Client: The target is the Phage-Barnase-EndoU-ColicinE5/D-RelE like nuclease 3 domain-containing protein from Bacillales.

Target sequence: MEINSNCITSNNERNADVQPYSLNLNSHEVQVVGKLDVAKIKQLTGVDLPSDLVQMYPGAIKHVQRNHPGIIEQYGHLIPSMISNPDYVGQNPKEKNSVELVKVIGPHLLLAIKLDPSGYIFLSTFFELDNGAYKVQKRLKSKRLVPYI

Starting binder: DEEEDEEEERERDALIEDEIMRAERMVHRSARHMKEYLEYIMALLGQDNELVKRLIAAIDDFKIRVFERLDRLADEADPPEDEEYEEEDEEDDD

Backbone model:
Amino acid sequence: MEINSNCITSNNERNADVQPYSLNLNSHEVQVVGKLDVAKIKQLTGVDLPSDLVQMYPGAIKHVQRNHPGIIEQYGHLIPSMISNPDYVGQNPKEKNSVELVKVIGPHLLLAIKLDPSGYIFLSTFFELDNGAYKVQKRLKSKRLVPYI
Amino acid sequence: DEEEDEEEERERDALIEDEIMRAERMVHRSARHMKEYLEYIMALLGQDNELVKRLIAAIDDFKIRVFERLDRLADEADPPEDEEYEEEDEEDDD
């Protein structure tokens, strides 16, 4: 663990951390769209996930397109970086074995990851928080969200 | 009471969509396993095999057709908006 901070400056280590995950909105296949730091997630949220590769199913793409038109088309390319390096992380208290990741780029983007009974983790939804600055501040006060440090 | 009935209906619709989406995930996972094993069989044969290729294509066609039906079912369930669920925690009195 502490060894990793010494390796951060390594060109090979930095290149390995910048894996080119991507999302093809037209694919009919299951895609891996990012790698979650499950140890850090457990440290920050208490959520214990058995796998770290985040799957994206075609139905989830359709769900986002139906409920949040234009969002995944405009911001979907950010999904891998949100998974690896969000600004905030937390858990919806009504959803066990789930994680919410928030990234602020002007809009406040929220990405939800859930645990499938099979043991795989998957992206369940992706959208922009209405009144995001207020909602994030409120959730930071309640500790529903914490900074991803 | 009407307020409780509306809440119960929203919760049921959300559950229905969740189960439909879970079914889709199961279909994709099963299709992947079947295709992977057929590809393994083709490797054992040591050459391209047109019957195995046709079986793999048929699995892909079936997967797509099932997905289209499940997506339609999920759309018909039309659950509550995703962000509405986070407004109900106990710690939002500020």
């Amino acid at each position: 663990m502490e060894i990793n901070s010494n390796c951060i400056t390594s060109n090979n280590e930095r290149n390995a951390d910048v894996q080119p995950y991507s999302l093809n909105l037209n694919s009919h296949e299951v895609q891996v769209v990012g790698k979650l730091d499950v140890a850090k997630i457990k440290q920050l949220t208490g959520v214990d996930l058995p796998s770290d590769l985040v799957q994206m199913y075609p139905g989830a793409i359709k769900h986002v397109q139906r409920n949040h038109p234009g969002i995944i088309e405009q911001y979907g390319h950010l999904i891998p970086s949100m998974i690896s390096n969000p600004d905030y992380v937390g858990q919806n208290p009504k959803e066990k074995n789930s994680v919410e990741l928030v990234k602020v780029i002007g809009p406040h983007l929220l990405l939800a990851i859930k645990l499938d009974p099979s043991g795989y983790i998957f992206l369940s939804t992706f959208f922009e928080l209405d009144n995001g600055a207020y909602k994030v501040q409120k959730r930071l006060k309640s500790k529903r969200l914490v900074p991803y440090i | 009471d009407e307020e409780e009935d509306e809440e119960e209906e929203r919760e049921r619709d959300a559950l229905i969509e969740d189960e439909i989406m879970r079914a889709e995930r199961m279909v994709h996972r099963s299709a992947r396993h079947m295709k992977e094993y057929l590809e393994y069989i083709m490797a054992l044969l040591g050459q391209d095999n047109e019957l195995v290729k046709r079986l793999i294509a048929a699995i892909d066609d079936f997967k797509i057709r099932v997905f289209e039906r499940l997506d339609r079912l999920a759309d018909e369930a039309d659950p509550p908006e995703d962000e509405e669920y986070e407004e109900e925690d106990e710690e939002d009195d500020d």

Consultant: All structures and effects here are computed, not measured by experiment.

Client: The first mutant is I64S/D89I. I64, on the binder's second helix, rests against target H28, while D89, in its acidic tail, has no steady partner. Does predicted affinity rise or fall?

Consultant: Neither; it holds about level. S64 loses the histidine, I89 grazes target K138, and binder D92 leaves that lysine. The lost contacts seem dispensable.

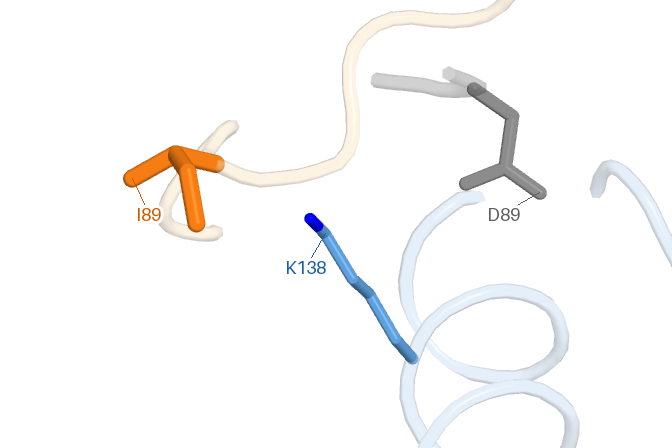
D89I near target K138, with old side chains gray, new ones orange and target residues blue. The close-ups each come from a single predicted structure, whose polar contacts are dashed; a bond that most other predictions lack is treated as absent in the text.

Client: In the tail, D82 has no lasting contact and Y85 lies against target N92 and E100. Does D82Y/Y85R reduce predicted affinity?

Consultant: No, it stays much the same. The binder shifts and neither new residue finds a partner, so the tyrosine probably contributes little.

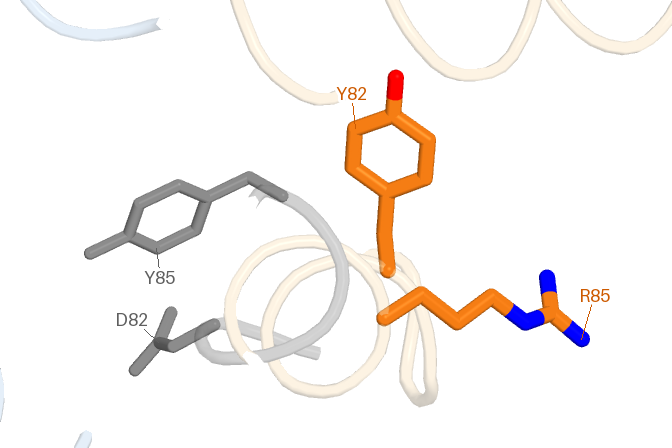
Y85R and D82Y, with no target residue near enough to draw.

Client: Next is R22L/R32H/F67Y/E87Q. On the first helix, R22 touches target P117 and R32 skims Y120. F67, on the second, covers target P58, G59 and K62, and tail residue E87 pairs with K135. Stronger binder, weaker or no change?

Consultant: No real change is predicted. L22 keeps the proline contact, H32 sits free, Y67 meets target H28 and P58, and Q87 trades its salt bridge for a backbone hydrogen bond with R144. These exchanges may roughly balance.

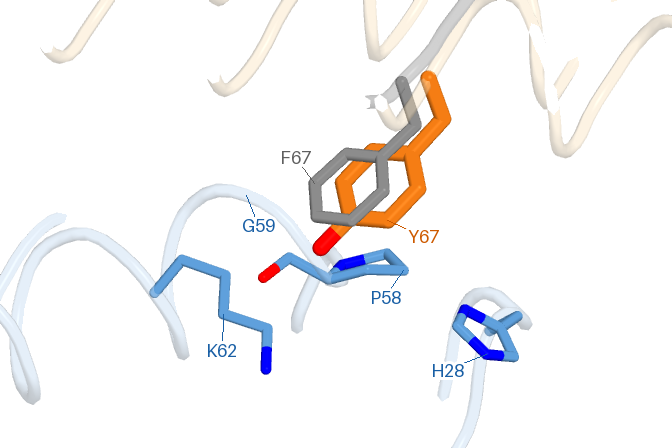
F67Y beside target H28, P58, G59 and K62.

Client: R22K/R25F changes the P117 contact and also first-helix R25, which lies against target Y57 and F122 and salt-bridges D116. Is affinity gained or lost?

Consultant: The prediction is a large loss, with no reliable pose. Since position 22 accepts leucine in the previous mutant, I suspect R25F. Arginine can lie along aromatic rings while pairing with an acid; phenylalanine can only do the former.

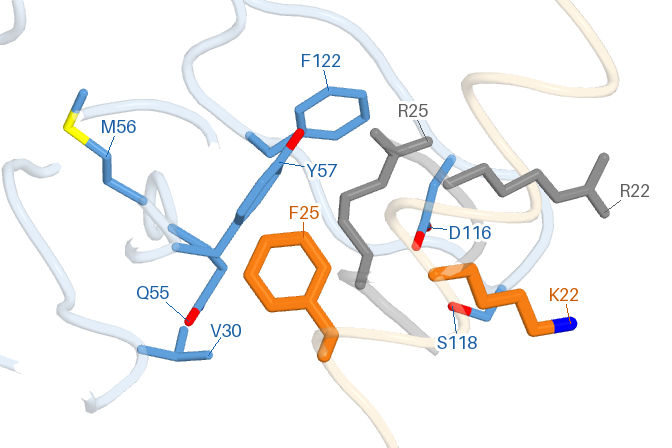
R25F and R22K near target Y57, D116 and F122.

Client: First-helix E24 hydrogen-bonds to the backbone of target G59, and D82 is unengaged. Does E24K/D82N weaken modelled binding?

Consultant: Yes, severely, and no convincing complex forms. G59 lies near the start of a target helix, where exposed backbone NH groups suit an acid. Lysine cannot accept their hydrogen bonds, making it the likelier cause.

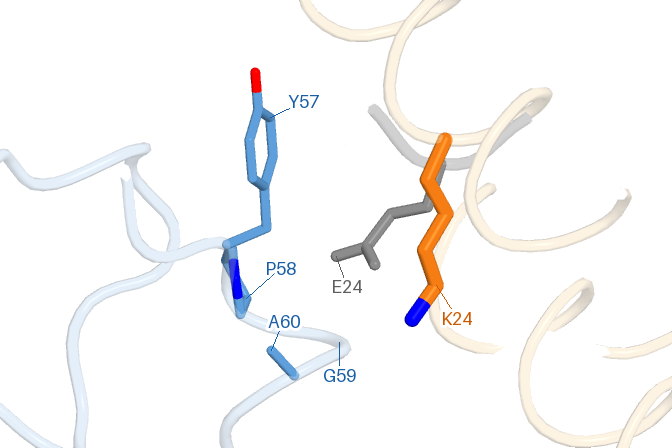
E24K laid onto the parent's pose, by target Y57, P58, G59 and A60.

Client: In A74N/D82H/E83S/E86K, second-helix A74 brushes target R66. In the tail, D82 is free, E83 touches target F127 and pairs with K135, and E86 skims K135 and R144. Stronger, weaker or unchanged?

Consultant: Weaker, as modelled. The binder shifts, N74 and S83 make only glancing contacts, and H82 and K86 make no steady ones. Binder D71 also switches its salt bridge from target R66 to K62. Stripping acids from a tail facing basic residues plausibly hurts, though no mutation is isolated.

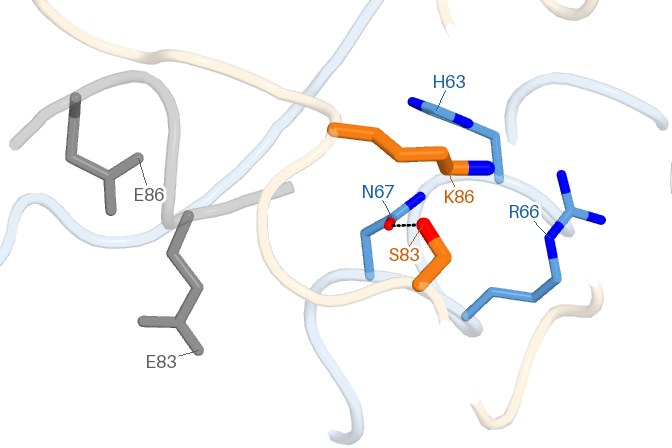
E83S and E86K, with target H63, R66 and N67.

Client: R25L/R29W replaces both first-helix arginines that pair with target D116; R29 also touches S118 and Y120. What happens to affinity?

Consultant: It is predicted to fall steeply, and the pose becomes uncertain. Hydrophobic replacements might suit the nearby rings, but would leave D116 without a countercharge.

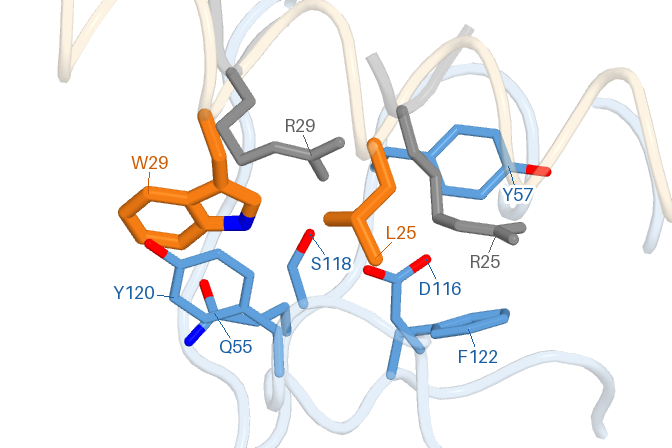
R29W and R25L near target Y57, D116, Y120 and F122.

Client: On that helix, M21 sits against target G59 and R22 against P117. Does M21E/R22E cost affinity?

Consultant: Yes, the predicted cost is large, with no dependable pose. Glutamate at 21 may bury a charge, and at 22 it may repel target D116. Either could be responsible.

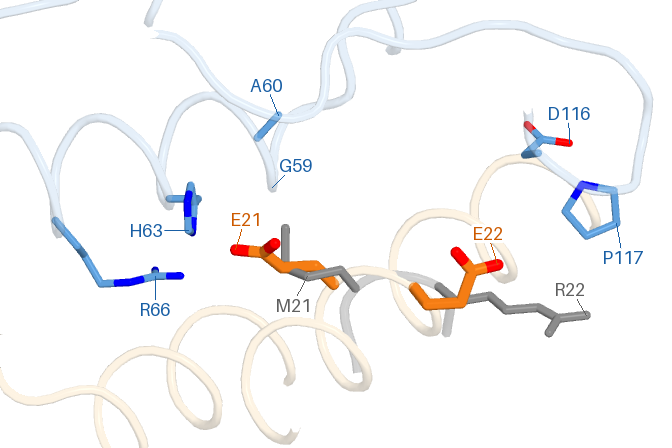
M21E and R22E near target G59, H63, D116 and P117.

Client: F67Y/D94E alters the ring over target P58, G59 and K62, plus the binder's last residue, which grazes K141. Stronger, weaker or the same?

Consultant: Predicted binding is about the same. In a shifted pose, Y67 keeps P58 and hydrogen-bonds to target H28, while E94 is free. The new bond may merely replace one to water.

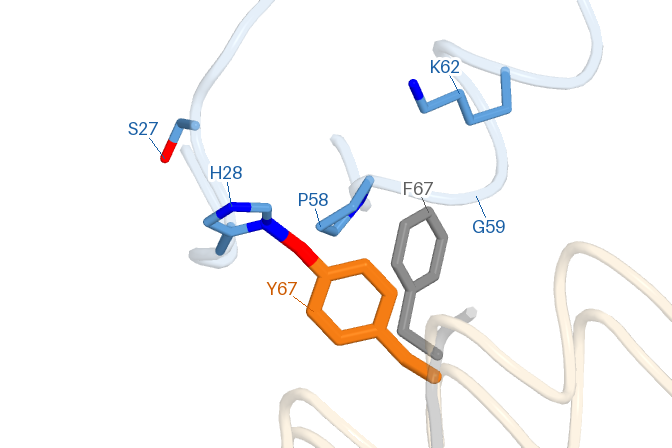
F67Y with target S27, H28, P58, G59 and K62.

Client: F67M/E86A removes that ring, along with the acid skimming target K135 and R144. A gain or a loss?

Consultant: Neither; computed affinity is essentially conserved. M67 still touches P58 and A86 has no partner. Position 67 apparently needs no aromatic ring.

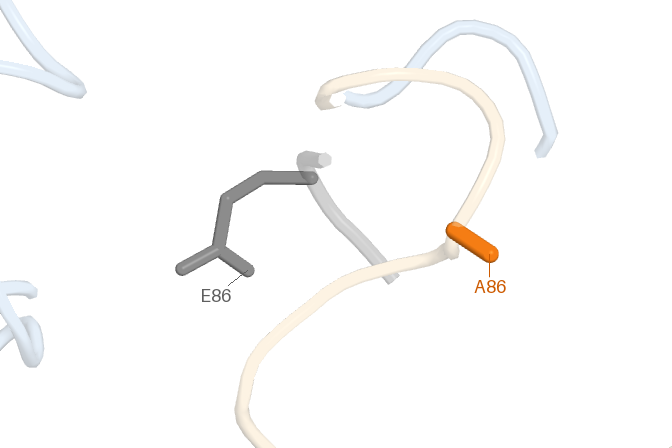
E86A, with no target residue within drawing distance.

Client: R25M/R29L/D60H/E86W replaces the arginines at target D116, second-helix D60, which sits near the like charge of target E29, and loosely engaged E86. Does it lower affinity?

Consultant: Yes, drastically in the prediction, leaving no trustworthy pose. Any relief of repulsion at 60 is probably outweighed by again depriving D116 of its partners.

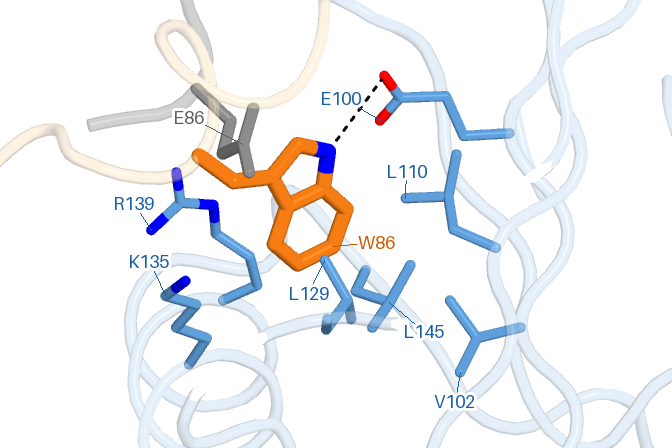
E86W near target E100, L110, K135 and R139.

Client: E24D/D82Q shortens the acid bonded to target G59 and neutralizes an unengaged tail residue. Stronger, weaker or unchanged?

Consultant: Much stronger by prediction, so this becomes the parent. D24 keeps the backbone bond and nestles against G59, while Q82 stays free. Binder R22 takes over from R29 at target D116, and R25 adds a hydrogen bond to Y120. The shorter acid may seat the helix better, although the two mutations are not separated.

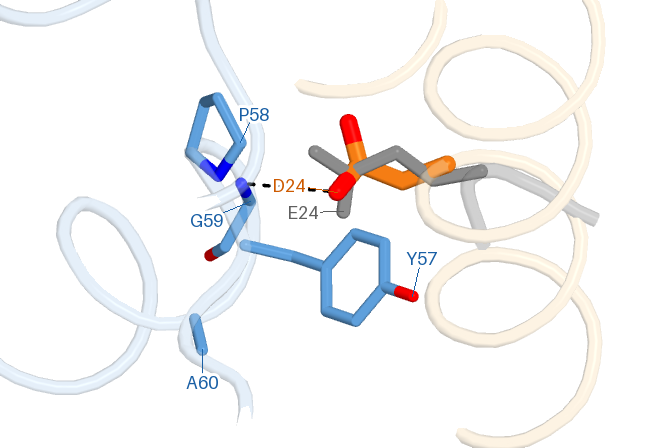
E24D against target Y57, P58, G59 and A60.

Client: In this parent, second-helix L55 has no steady target contact, and Y85 touches target N92 and makes a backbone hydrogen bond with R144. Does L55A/Y85D gain or lose affinity?

Consultant: Neither, by the prediction. A55 remains unengaged and D85 salt-bridges R144, but the binder shifts and D24 sits less snugly on G59. An exposed charge pair may be worth little.

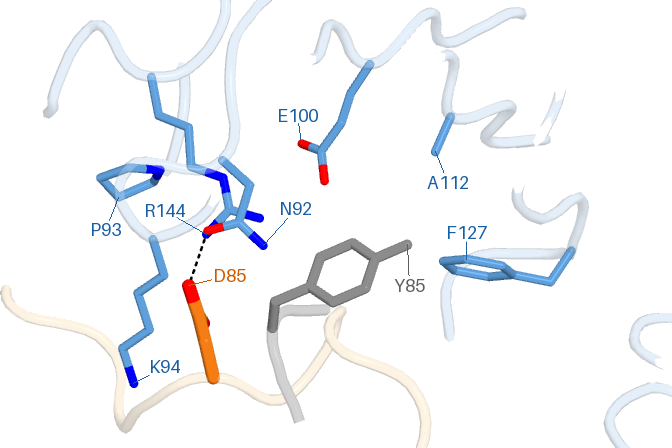
Y85D among target N92, E100, F127 and R144.

Client: K63R/Y85L changes that tyrosine and second-helix K63, which lies against target H28, bonds to its backbone and pairs with E29. Does affinity drop?

Consultant: Yes, it is expected to. R63 keeps both polar links but loses the packing, L85 has no partner, and binder K35 lets go of target E29. As position 85 tolerates other changes, the bulkier arginine may be the problem, but that is unproven.

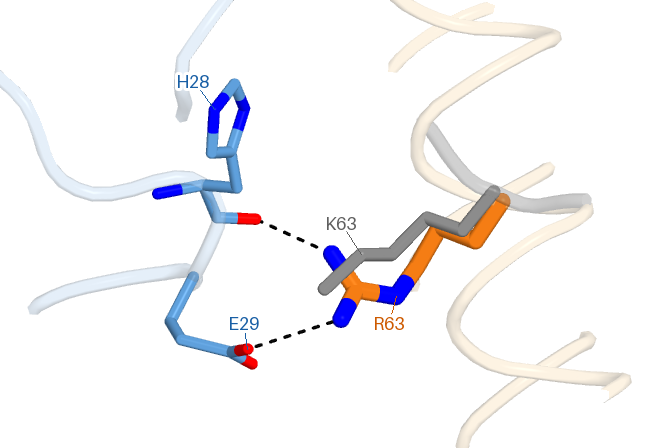
K63R beside target H28 and E29.

Client: The binder's own H28, on the first helix, touches target Y57 and P58. Tail residue D78 pairs with target R66 and hydrogen-bonds to N67. Is H28V/D78N stronger, weaker or unchanged?

Consultant: Effectively unchanged in the model. With the pose shifted, V28 keeps both contacts and adds target E29 and V30, while N78 keeps N67 but loses the salt bridge. Extra packing may offset the lost charge.

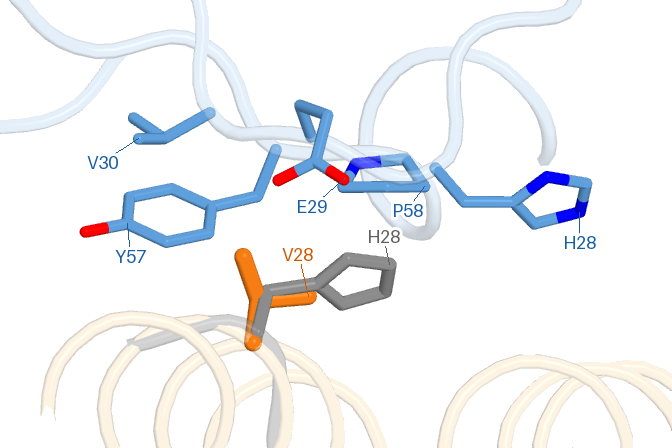
H28V with target H28, E29, V30, Y57 and P58.

Client: F67 now touches target H28, P58 and K62, and second-helix D75 leans on R66. Which way does F67E/D75S move affinity?

Consultant: Hardly at all, as predicted. E67 stays on P58, hydrogen-bonds to target H28 and pairs with K62, while S75 only brushes R66. This patch seems to accept polar and nonpolar partners alike.

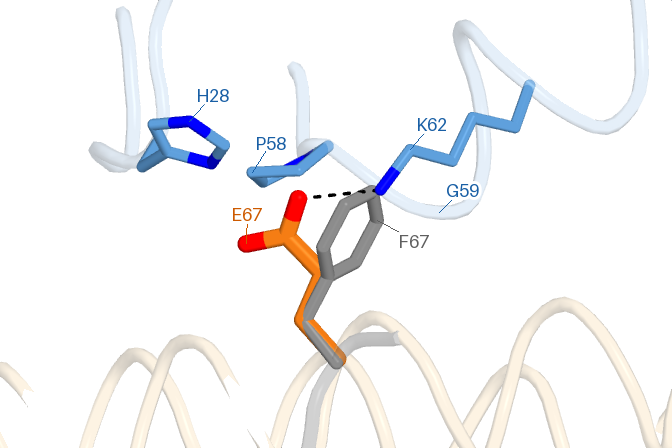
F67E by target H28, P58, G59 and K62.

Client: In E17Q/K53L/D75S/E81D, first-helix E17 hydrogen-bonds to target H63 and D75 touches R66. Second-helix K53 and tail residue E81 lack steady partners. Is affinity reduced?

Consultant: No, predicted affinity rises, making this the parent. Q17 and S75 keep those contacts and L53 stays free. The pose shifts, D81 hydrogen-bonds to target H63, H68 and T125, and binder R29 replaces R22 at D116. Aspartate may anchor the tail in that polar pocket, though the credit cannot be assigned to it alone.

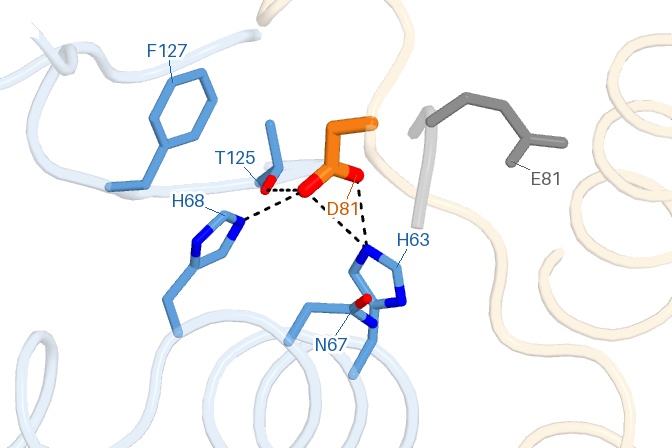
E81D among target H63, N67, H68, T125 and F127.

Client: R32H/E36Q is on the first helix, where R32 now touches target V30 and E36 has no partner. Stronger, weaker or no change?

Consultant: No appreciable change is predicted. H32 moves to target I8, Q36 grazes I3, and binder R22 again replaces R29 at D116. These look like equivalent arrangements.

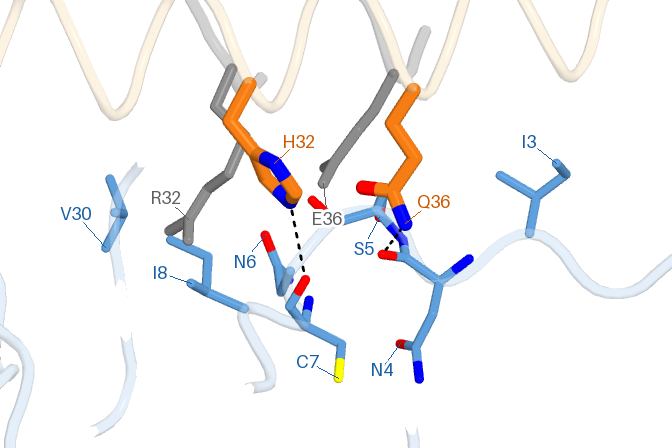
R32H and E36Q near target I3, I8 and V30.

Client: Which design is best overall?

Consultant: The one carrying E24D/D82Q and E17Q/K53L/D75S/E81D. It has a confidently modelled interface and is predicted to bind far better than the start.

Final binder: DEEEDEEEERERDALIQDEIMRADRMVHRSARHMKEYLEYIMALLGQDNELVLRLIAAIDDFKIRVFERLDRLASEADPPDQEEYEEEDEEDDD

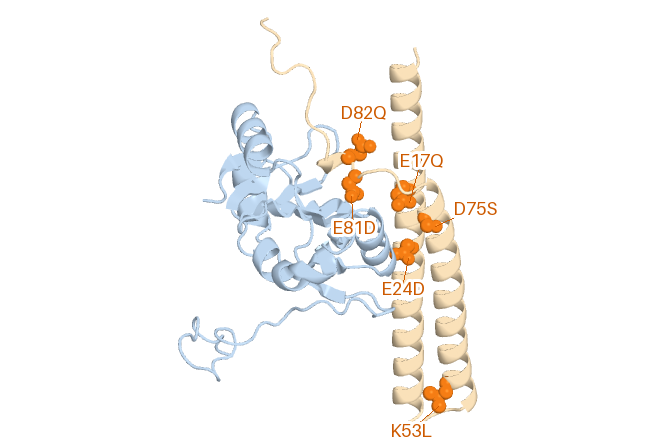
The final complex, with the target pale blue, the binder pale orange and mutated side chains as orange spheres.

Client: What does this target want from a binder?

Consultant: The predictions favor a first helix with an acid at 24, preferably aspartate, bonded to the backbone of target G59. They favor arginine at 25, against target Y57, F122 and D116, supported by arginines at 22 and 29. They also favor keeping methionine at 21 over G59 and lysine at 63 by target H28 and E29. In the tail, the best design sets D81 among target H63, H68 and T125, with acids at 78, 83 and 86 facing R66, K114 and R139. Positions 32, 67 and 85 are more permissive.

Avoid lysine at 24, hydrophobic replacements for R25 and R29, acids at 21 and 22 together, and removing several tail acids at once. Each warning comes from combined mutations, so individual effects remain inferred.